# Substitutions in a nanobody designed against an MmcQ/YjbR family protein

The target, an MmcQ/YjbR family DNA-binding protein from Humibacillus sp. DSM 29435: MKLDQVTEHLSALEGVHQREQGGLLRWTVRGRLVARQLDDDALVIRSGFTEREALIAEHPETFTVAPRFEAHMMVVVELGSASSAAVRGALDAAWSLQTQGRA

The starting nanobody, numbered sequentially along its chain: QVQLVESGGGPVEAGGSLRLSCAASGRTSGIVYMAWFRQAPGKEREFLSVLDWSDGSTSIADSVKGRFTMSRDPAKITVYLQMNGLKPEDTAVYYCAADELGDEDSIYYARGYLDWGQGTQVTVSS

Predicted starting complex, target first:
């Protein structure tokens, strides 16, 4: 999946704001992170711990957790190996997580 | 990765003042929030203050409001904690933290931060 496809998908979600900081994109809803670029080829996506383990189990070449993220509700996505359906599903789940009655 | 280095701690008499500094280096372009915490012996890390890197606005914990002030130098990618009217109960290791996750709900808790400094000891004598 390519970055412009990610941008297109996220821009269609209600209340999502895109920002650029230091040449990298990030997307928030209600002041909470949905996703951000880690580098040109990778994203970090907000992901509950159960969902993250399921994503890694089903797509181990695409979804990983770096050690520094292990205790945080995040998953790393390698866009070059990513199925568009898996990434869109993960982005939708991140949006749902961050829009649930938390404020 | 972001590296954080605190400085400016040390001994001080009650009623005195200290200014702590925290310089950030490495991949600093992802920083959204920077925060100060402290940890007294045998206690959990306590939130003190947070600065929003986008506009420089700050939020201060009620327990130190009126005595502590947070500020930044964006050119040096450095935040400061000005501590006035110091009391013996302010004795702790003071930590700087940086957040690249961007969740407003998590910035008041230590578990919301990825990157931490080594800490600087503040000791207030009576």
């Amino acid at each position: 999946m390519k970055l412009d496809q990610v941008t297109e998908h996220l821009s269609a979600l209600e209340g999502v704001h895109q920002r650029e900081q230091g040449g990298l994109l990030r997307w928030t809803v209600r002041g909470r992170l949905v996703a951000r670029q880690l580098d040109d080829d990778a994203l970090v996506i907000r992901s509950g711990f159960t969902e993250r383990e399921a994503l890694i189990a089903e797509h181990p070449e695409t979804f990983t957790v770096a050690p520094r993220f292990e205790a945080h509700m995040m998953v790393v996505v390698e866009l070059g190996s990513a199925s568009s359906a898996a990434v869109r599903g993960a982005l939708d789940a991140a949006w749902s997580l961050q829009t649930q009655g938390r404020a | 990765q972001v590296q954080l280095v605190e400085s400016g701690g040390g001994p001080v008499e009650a009623g005195g003042s200290l200014r702590l500094s925290c310089a950030a280096s490495g991949r600093t372009s992802g920083i959204v929030y920077m925060a100060w915490f402290r940890q007294a012996p045998g206690k959990e890390r306590e939130f003190l203050s947070v600065l929003d890197w986008s506009d420089g606005s700050t939020s201060i914990a009620d327990s130190v409001k009126g005595r502590f002030t947070m500020s930044r130098d964006p050119a040096k990618i450095t935040v400061y904690l000005q501590m006035n009217g110091l009391k013996p109960e302010d004795t702790a290791v003071y930590y700087c933290a940086a957040d690249e996750l961007g969740d407003e709900d998590s910035i008041y808790y230590a578990r919301g931060y990825l990157d931490w400094g080594q800490g600087t000891q503040v000791t207030v004598s009576s």

All structures and outcomes here, whether gains, losses or neutral effects, are computational predictions rather than measurements.

## Round 1: Asp105Glu

The binder's Asp105, in CDR3, formed a salt bridge with target Arg32. Glutamate was favored by the calculation and entered the running best. It kept that bridge, packed against Arg32 and also paired with target Arg102, probably thanks to its extra methylene. Binder Leu101 and Asp103 gained packing against target Leu33.

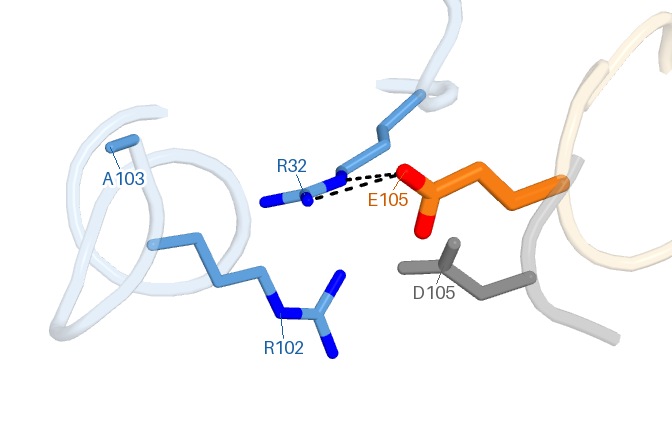
Asp105Glu near target Arg32 and Arg102, with the old side chain gray, the new one orange and target residues blue. Throughout, dashed lines are the polar contacts of just the one model drawn; a bond that most other predictions lack is treated as absent in the text.

## Round 2: Val32Ala + Glu100Gly + Glu104Arg

In CDR1, Val32 lay against target Gln21 and Arg26. In CDR3, Glu100 hydrogen-bonded through its backbone to target Arg36, and Glu104 paired backbone to backbone with target Gly31. The calculation strongly disfavored the trio, finding no reliable pose. Lost packing, a looser loop or positive charge near the target's arginines could each have contributed.

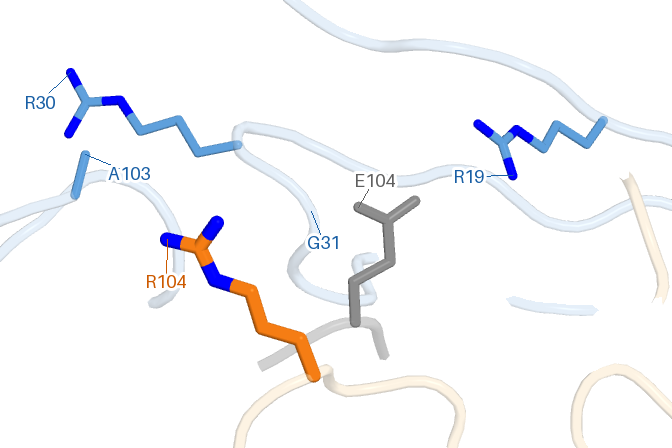
Glu104Arg near target Arg19, Arg30 and Gly31.

## Round 3: Glu100Ser + Leu101Thr

Alongside Glu100's backbone bond to target Arg36, the binder's Leu101 packed against target Leu33. The pair was neither favored nor disfavored, and the running best stayed. In a shifted pose, both new backbones bonded to Arg36, and Thr101 met target Phe69 and His72. Binder Asp52 and Ser54 engaged target Arg26, while Asp103 lost contacts with target Arg32 and Leu33, so gains and losses apparently balanced.

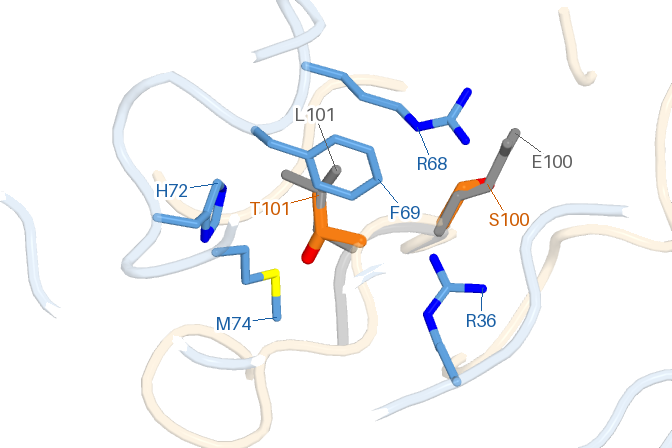
Glu100Ser + Leu101Thr near target Arg36, Phe69 and His72, with the old binder laid onto the new pose.

## Round 4: Gly30Leu + Asp115Pro

Binder Gly30 grazed target Gln21, while Asp115, in CDR3, formed a salt bridge with target Arg68. This combination was heavily disfavored and could not be placed with confidence. Proline removed the charge pair, and either substitution may have restricted its loop's backbone.

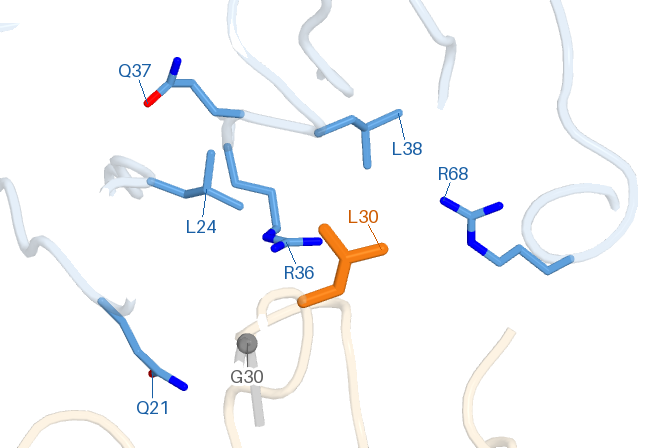
Gly30Leu near target Gln21, Leu24 and Arg36.

## Round 5: Leu101Ile + Glu105Tyr

The binder's Leu101 rested on target Leu33, and Glu105 bridged target Arg32 and Arg102. The calculation sharply disfavored the variant, leaving its pose uncertain. Isoleucine's branch near the backbone or tyrosine's bulky ring may have fitted poorly.

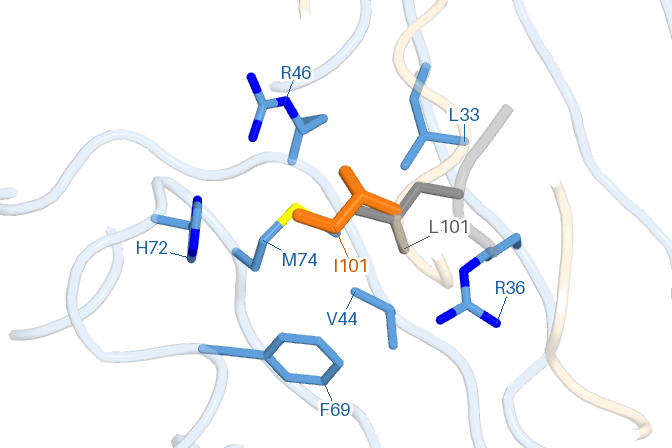
Leu101Ile among target Leu33, Arg36, Val44 and Phe69.

## Round 6: Glu104Tyr + Leu114Tyr

Binder Glu104 lay against target Gly31, and Leu114, in CDR3, packed against target Arg68, Phe69 and His72. The two tyrosines were strongly disfavored. No dependable complex emerged, perhaps because one or both rings were too large for their sites.

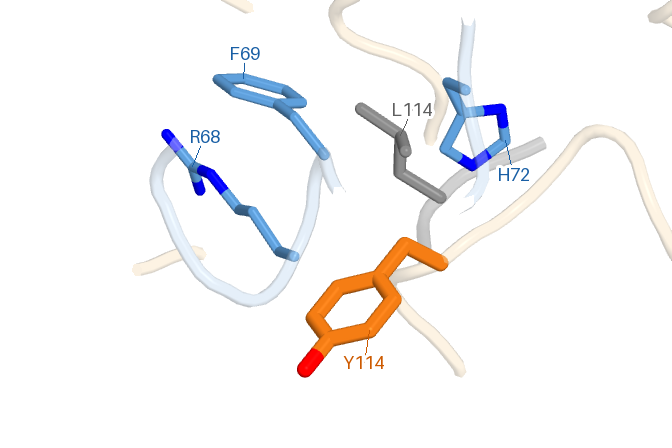
Leu114Tyr beside target Arg68, Phe69 and His72.

## Round 7: Ile31Ser + Leu101Ile

Ile31, in CDR1, only brushed target Gln21, while binder Leu101 contacted target Leu33. Disfavored by a wide margin, the pair had no convincing pose. A second setback involving Ile101 cast suspicion on its shape, without isolating it.

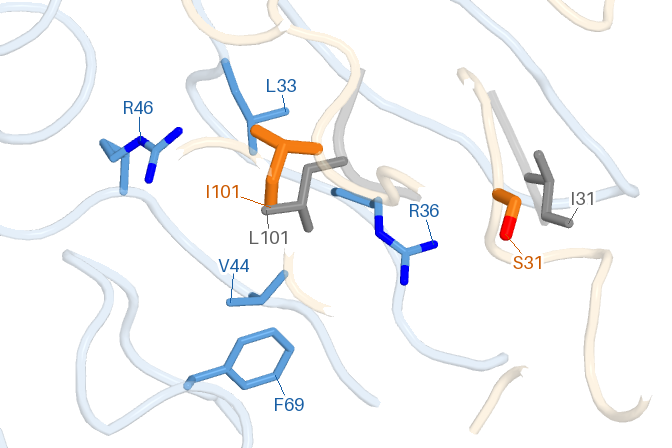
Ile31Ser + Leu101Ile laid onto the earlier pose, with target Leu33, Arg36 and Phe69.

## Round 8: Arg27Phe + Ser29Thr + Leu114Tyr

In CDR1, Arg27 lightly touched target Leu38, and Ser29 skimmed target Gln21 and Gly22. Binder Leu114 sat against target Arg68, Phe69 and His72. The calculation heavily disfavored the set and gave no trustworthy placement. Tyr114 was the likeliest cause, since it replaced the best-engaged residue.

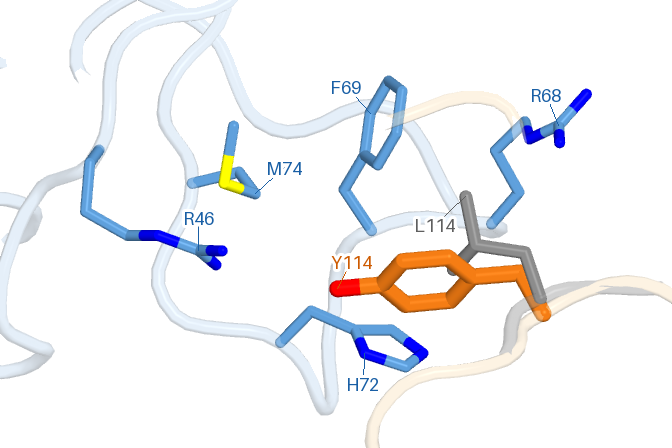
Leu114Tyr laid onto the earlier pose, near target Arg68, Phe69 and His72.

## Round 9: Gly30Phe + Asp103Ser

Binder Gly30 made marginal contact with target Gln21. Asp103 packed against target Arg32 and Leu33, hydrogen-bonded to the latter's backbone and formed a salt bridge with target Arg46. The pair was strongly disfavored, its pose unresolved. Serine could not supply that bridge, and phenylalanine may have crowded CDR1.

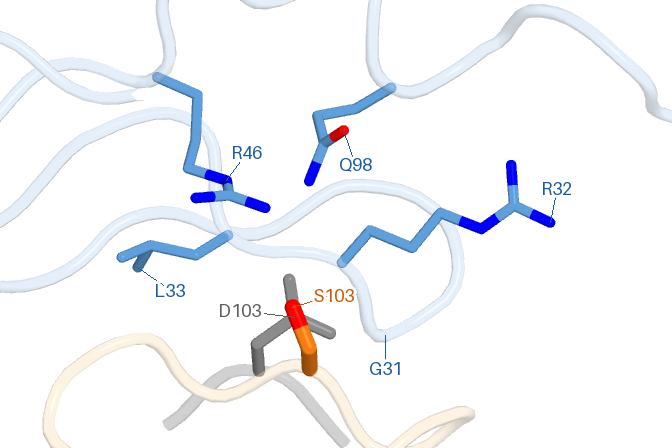
Asp103Ser near target Arg32, Leu33 and Arg46.

## Round 10: Arg27Tyr + Leu101Glu

The binder's Arg27 grazed target Leu38, and Leu101 leaned on target Leu33. The calculation sharply disfavored these substitutions, producing no credible pose. Despite the nearby arginines, a carboxylate may have been costly in leucine's partly nonpolar surroundings.

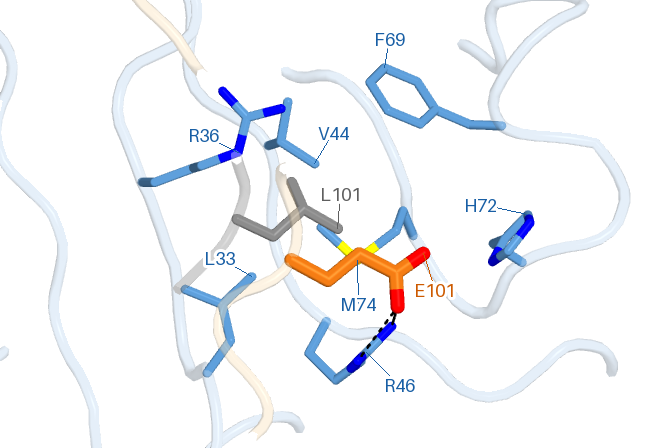
Leu101Glu among target Leu33, Arg36, Val44 and Phe69.

## Round 11: Ser29Asp + Val32Ala + Glu104Tyr

Binder Ser29 skimmed target Gln21 and Gly22, Val32 packed against target Gln21 and Arg26, and Glu104 met target Gly31. This set was heavily disfavored and lacked a reliable pose. Ala32 and Tyr104 had each appeared in a disfavored variant already, so the cause remained ambiguous.

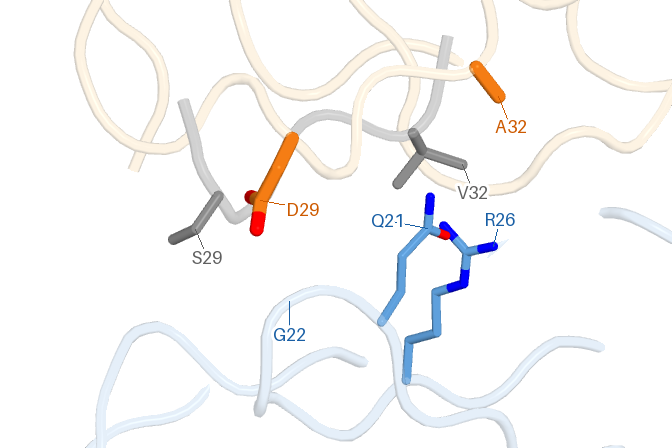
Ser29Asp + Val32Ala near target Gln21, Gly22 and Arg26.

## Round 12: Ser29Arg + Ile31Leu + Asp52Tyr

Binder Ser29 and Ile31 lay at the fringe, near target Gln21, and Asp52, in CDR2, had no consistent target contact. The calculation favored the trio, which joined the running best. Arg29 hydrogen-bonded to the backbone of target Gly22, packed against Gly22 and Leu24, and formed a salt bridge with target Asp40. Tyr52 hydrogen-bonded to target Arg26, while Leu31 stayed marginal. The longer reach at 29 and 52 plausibly helped, though neither was tested alone.

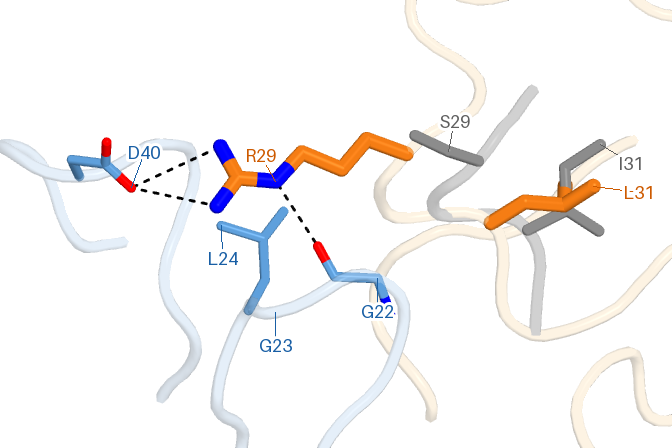
Ser29Arg + Ile31Leu near target Gly22, Leu24 and Asp40.

## Round 13: Leu114Ile

The binder's Leu114 packed against target Arg68, Phe69 and His72. Its isomer was disfavored by the calculation and set aside. Ile114 retained Phe69 and His72 but lost Arg68, suggesting that this surface selected for shape as well as hydrophobicity.

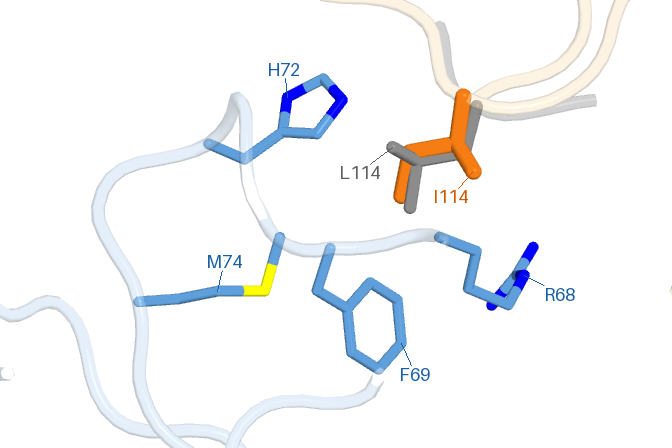
Leu114Ile beside target Arg68, Phe69 and His72.

## Round 14: Ser54Met + Leu101Glu + Gly102Tyr

Ser54, in CDR2, brushed target Gln21. Binder Leu101 packed against target Leu33, and Gly102 lay loosely by target Arg26, Thr28 and Gly31. The variant was strongly disfavored, with no dependable placement. Charge at 101 was again suspect, as was a ring replacing flexible glycine.

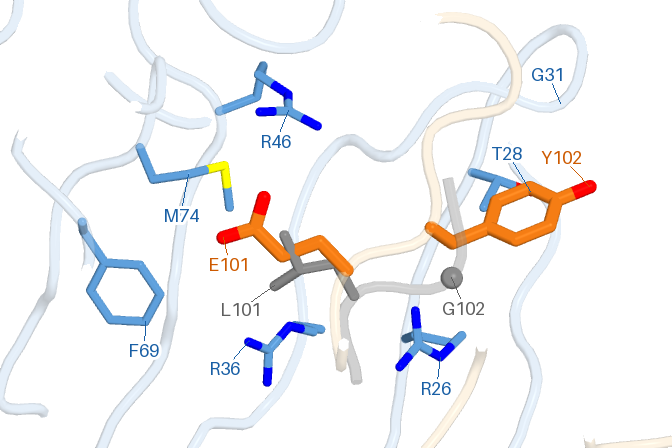
Leu101Glu + Gly102Tyr near target Arg26, Thr28, Arg36 and Phe69.

## Round 15: Arg29Asn + Leu114Tyr

Binder Arg29 engaged target Gly22, Leu24 and Asp40, while Leu114 covered target Arg68, Phe69 and His72. The calculation heavily disfavored the pair and left the pose uncertain. Asparagine lacked arginine's reach and charge, but Tyr114 had by now accompanied the same result with three different sets of partners.

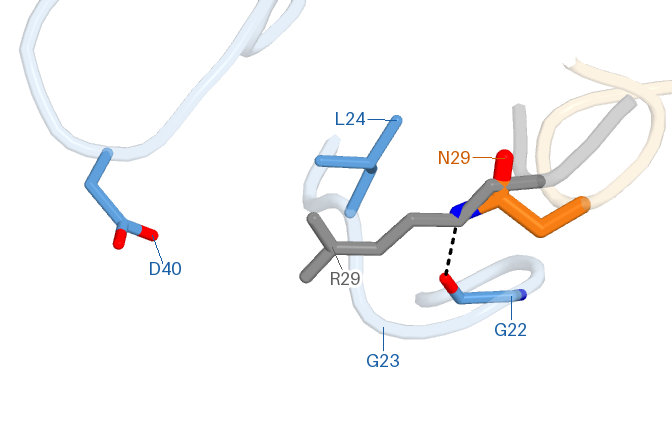
Arg29Asn near target Gly22, Leu24 and Asp40.

## Round 16: Val32Ile + Leu101Tyr

The binder's Val32 packed against target Arg26, and Leu101 against target Leu33. Favored by the calculation, this variant became the running best. Ile32 stayed on Arg26, while Tyr101 spread across target Arg36, Val44, Phe69 and Met74. The ring's broad packing probably outweighed binder Arg29's loss of its Gly22 hydrogen bond and Asp40 bridge, although Ile32 may have contributed.

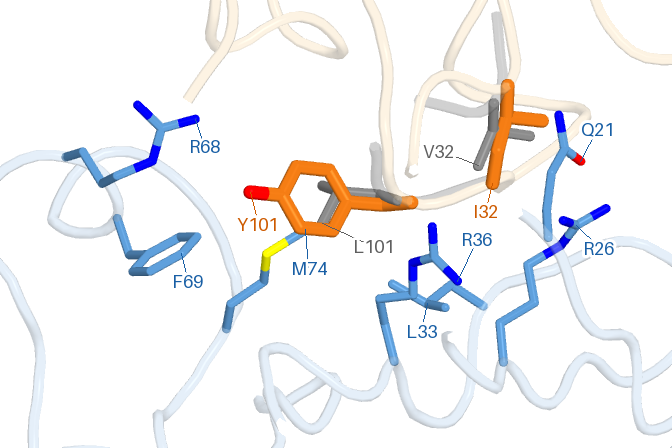
Val32Ile + Leu101Tyr near target Arg26, Arg36, Phe69 and Met74.

## Round 17: Glu104Ser + Glu105Gln

Binder Glu104 paired backbone to backbone with target Gly31, and Glu105 packed and formed a salt bridge with target Arg32. The calculation favored the pair, and both substitutions were kept. The pose shifted, leaving Ser104 just grazing target Arg46, while Gln105 hydrogen-bonded to target Arg46 and Gln98 and packed against Arg46 and Met73. Binder Tyr101 moved onto target Gln21 and Leu24, and CDR1 traded several contacts for a backbone bond from Arg29 to Gln21. An amide, both donor and acceptor, seemed to suit the new arrangement, though credit could not be divided.

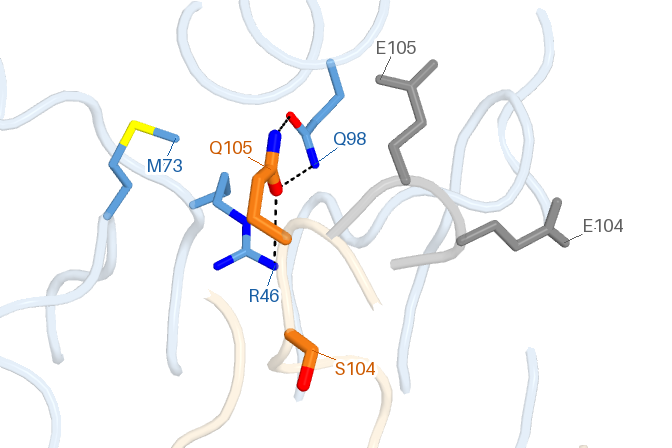
Glu104Ser + Glu105Gln near target Arg46, Met73 and Gln98, with the old binder laid onto the new pose.

## Round 18: Tyr101Ile + Asp103Glu + Asp115Phe

Binder Tyr101 packed against target Gln21, Leu24 and Arg36. Asp103 formed a salt bridge with Arg36, bonded through its backbone to target Arg46 and touched target Met74, while Asp115 paired with target Arg68. The trio was sharply disfavored and yielded no reliable pose. Losing the ring, lengthening one acid or removing the other could each have been responsible.

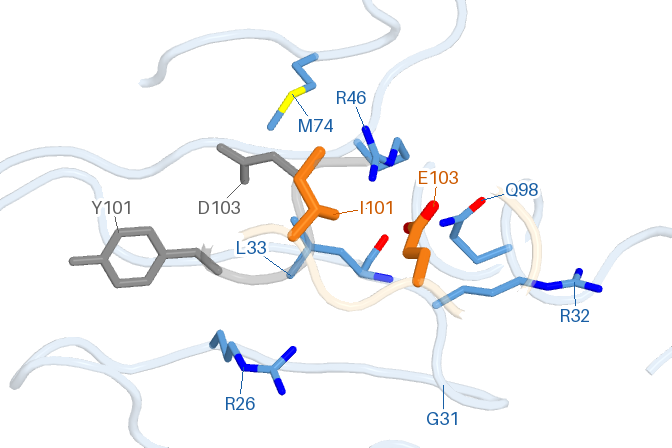
Tyr101Ile + Asp103Glu laid onto the earlier pose, near target Leu33, Arg46 and Met74.

## The final design and what the target wants

The best design came from round 17, carrying Ser29Arg + Ile31Leu + Val32Ile + Asp52Tyr + Leu101Tyr + Glu104Ser + Asp105Gln. The calculation strongly favored it over the start and modelled its interface confidently.

Final sequence: QVQLVESGGGPVEAGGSLRLSCAASGRTRGLIYMAWFRQAPGKEREFLSVLYWSDGSTSIADSVKGRFTMSRDPAKITVYLQMNGLKPEDTAVYYCAADEYGDSQSIYYARGYLDWGQGTQVTVSS

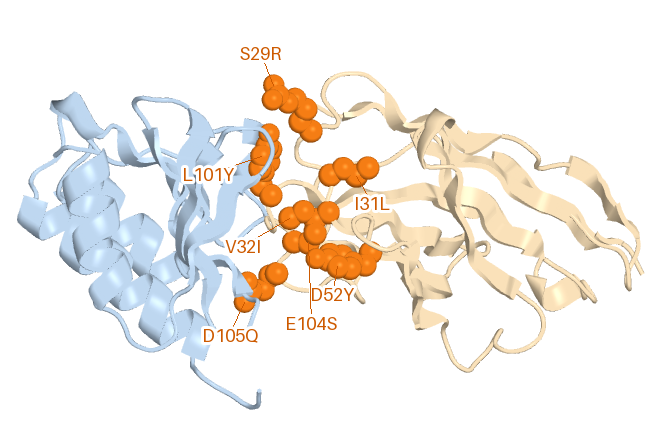
The whole final complex, with the target pale blue, the binder pale orange and side chains that differ from the start as orange spheres.

The predictions favored a binder led by CDR3, with tyrosine at 101 against target Gln21, Leu24 and Arg36, and aspartates at 103 and 115 pairing with target Arg36 and Arg68. Leucine at 114, against the target's helical Arg68 and Phe69 and neighboring His72, was preferred to isoleucine in a direct comparison. Not every acid was needed despite the many arginines: serine at 104 was favored together with glutamine at 105, which reached target Arg46 and Gln98.

In support, binder Arg29, Leu31 and Ile32 gathered around target Gln21, Gly102's backbone bonded to target Arg46, and framework Gln1 met target Arg68. Tyr52 remained, though its bond to target Arg26 did not.

The predictions argued against tyrosine at binder position 114, isoleucine or glutamate at 101, alanine at 32, large residues at 30, 102 or 104, and replacing Asp103 or Asp115. Because those substitutions came only in combinations, each warning remains an inference.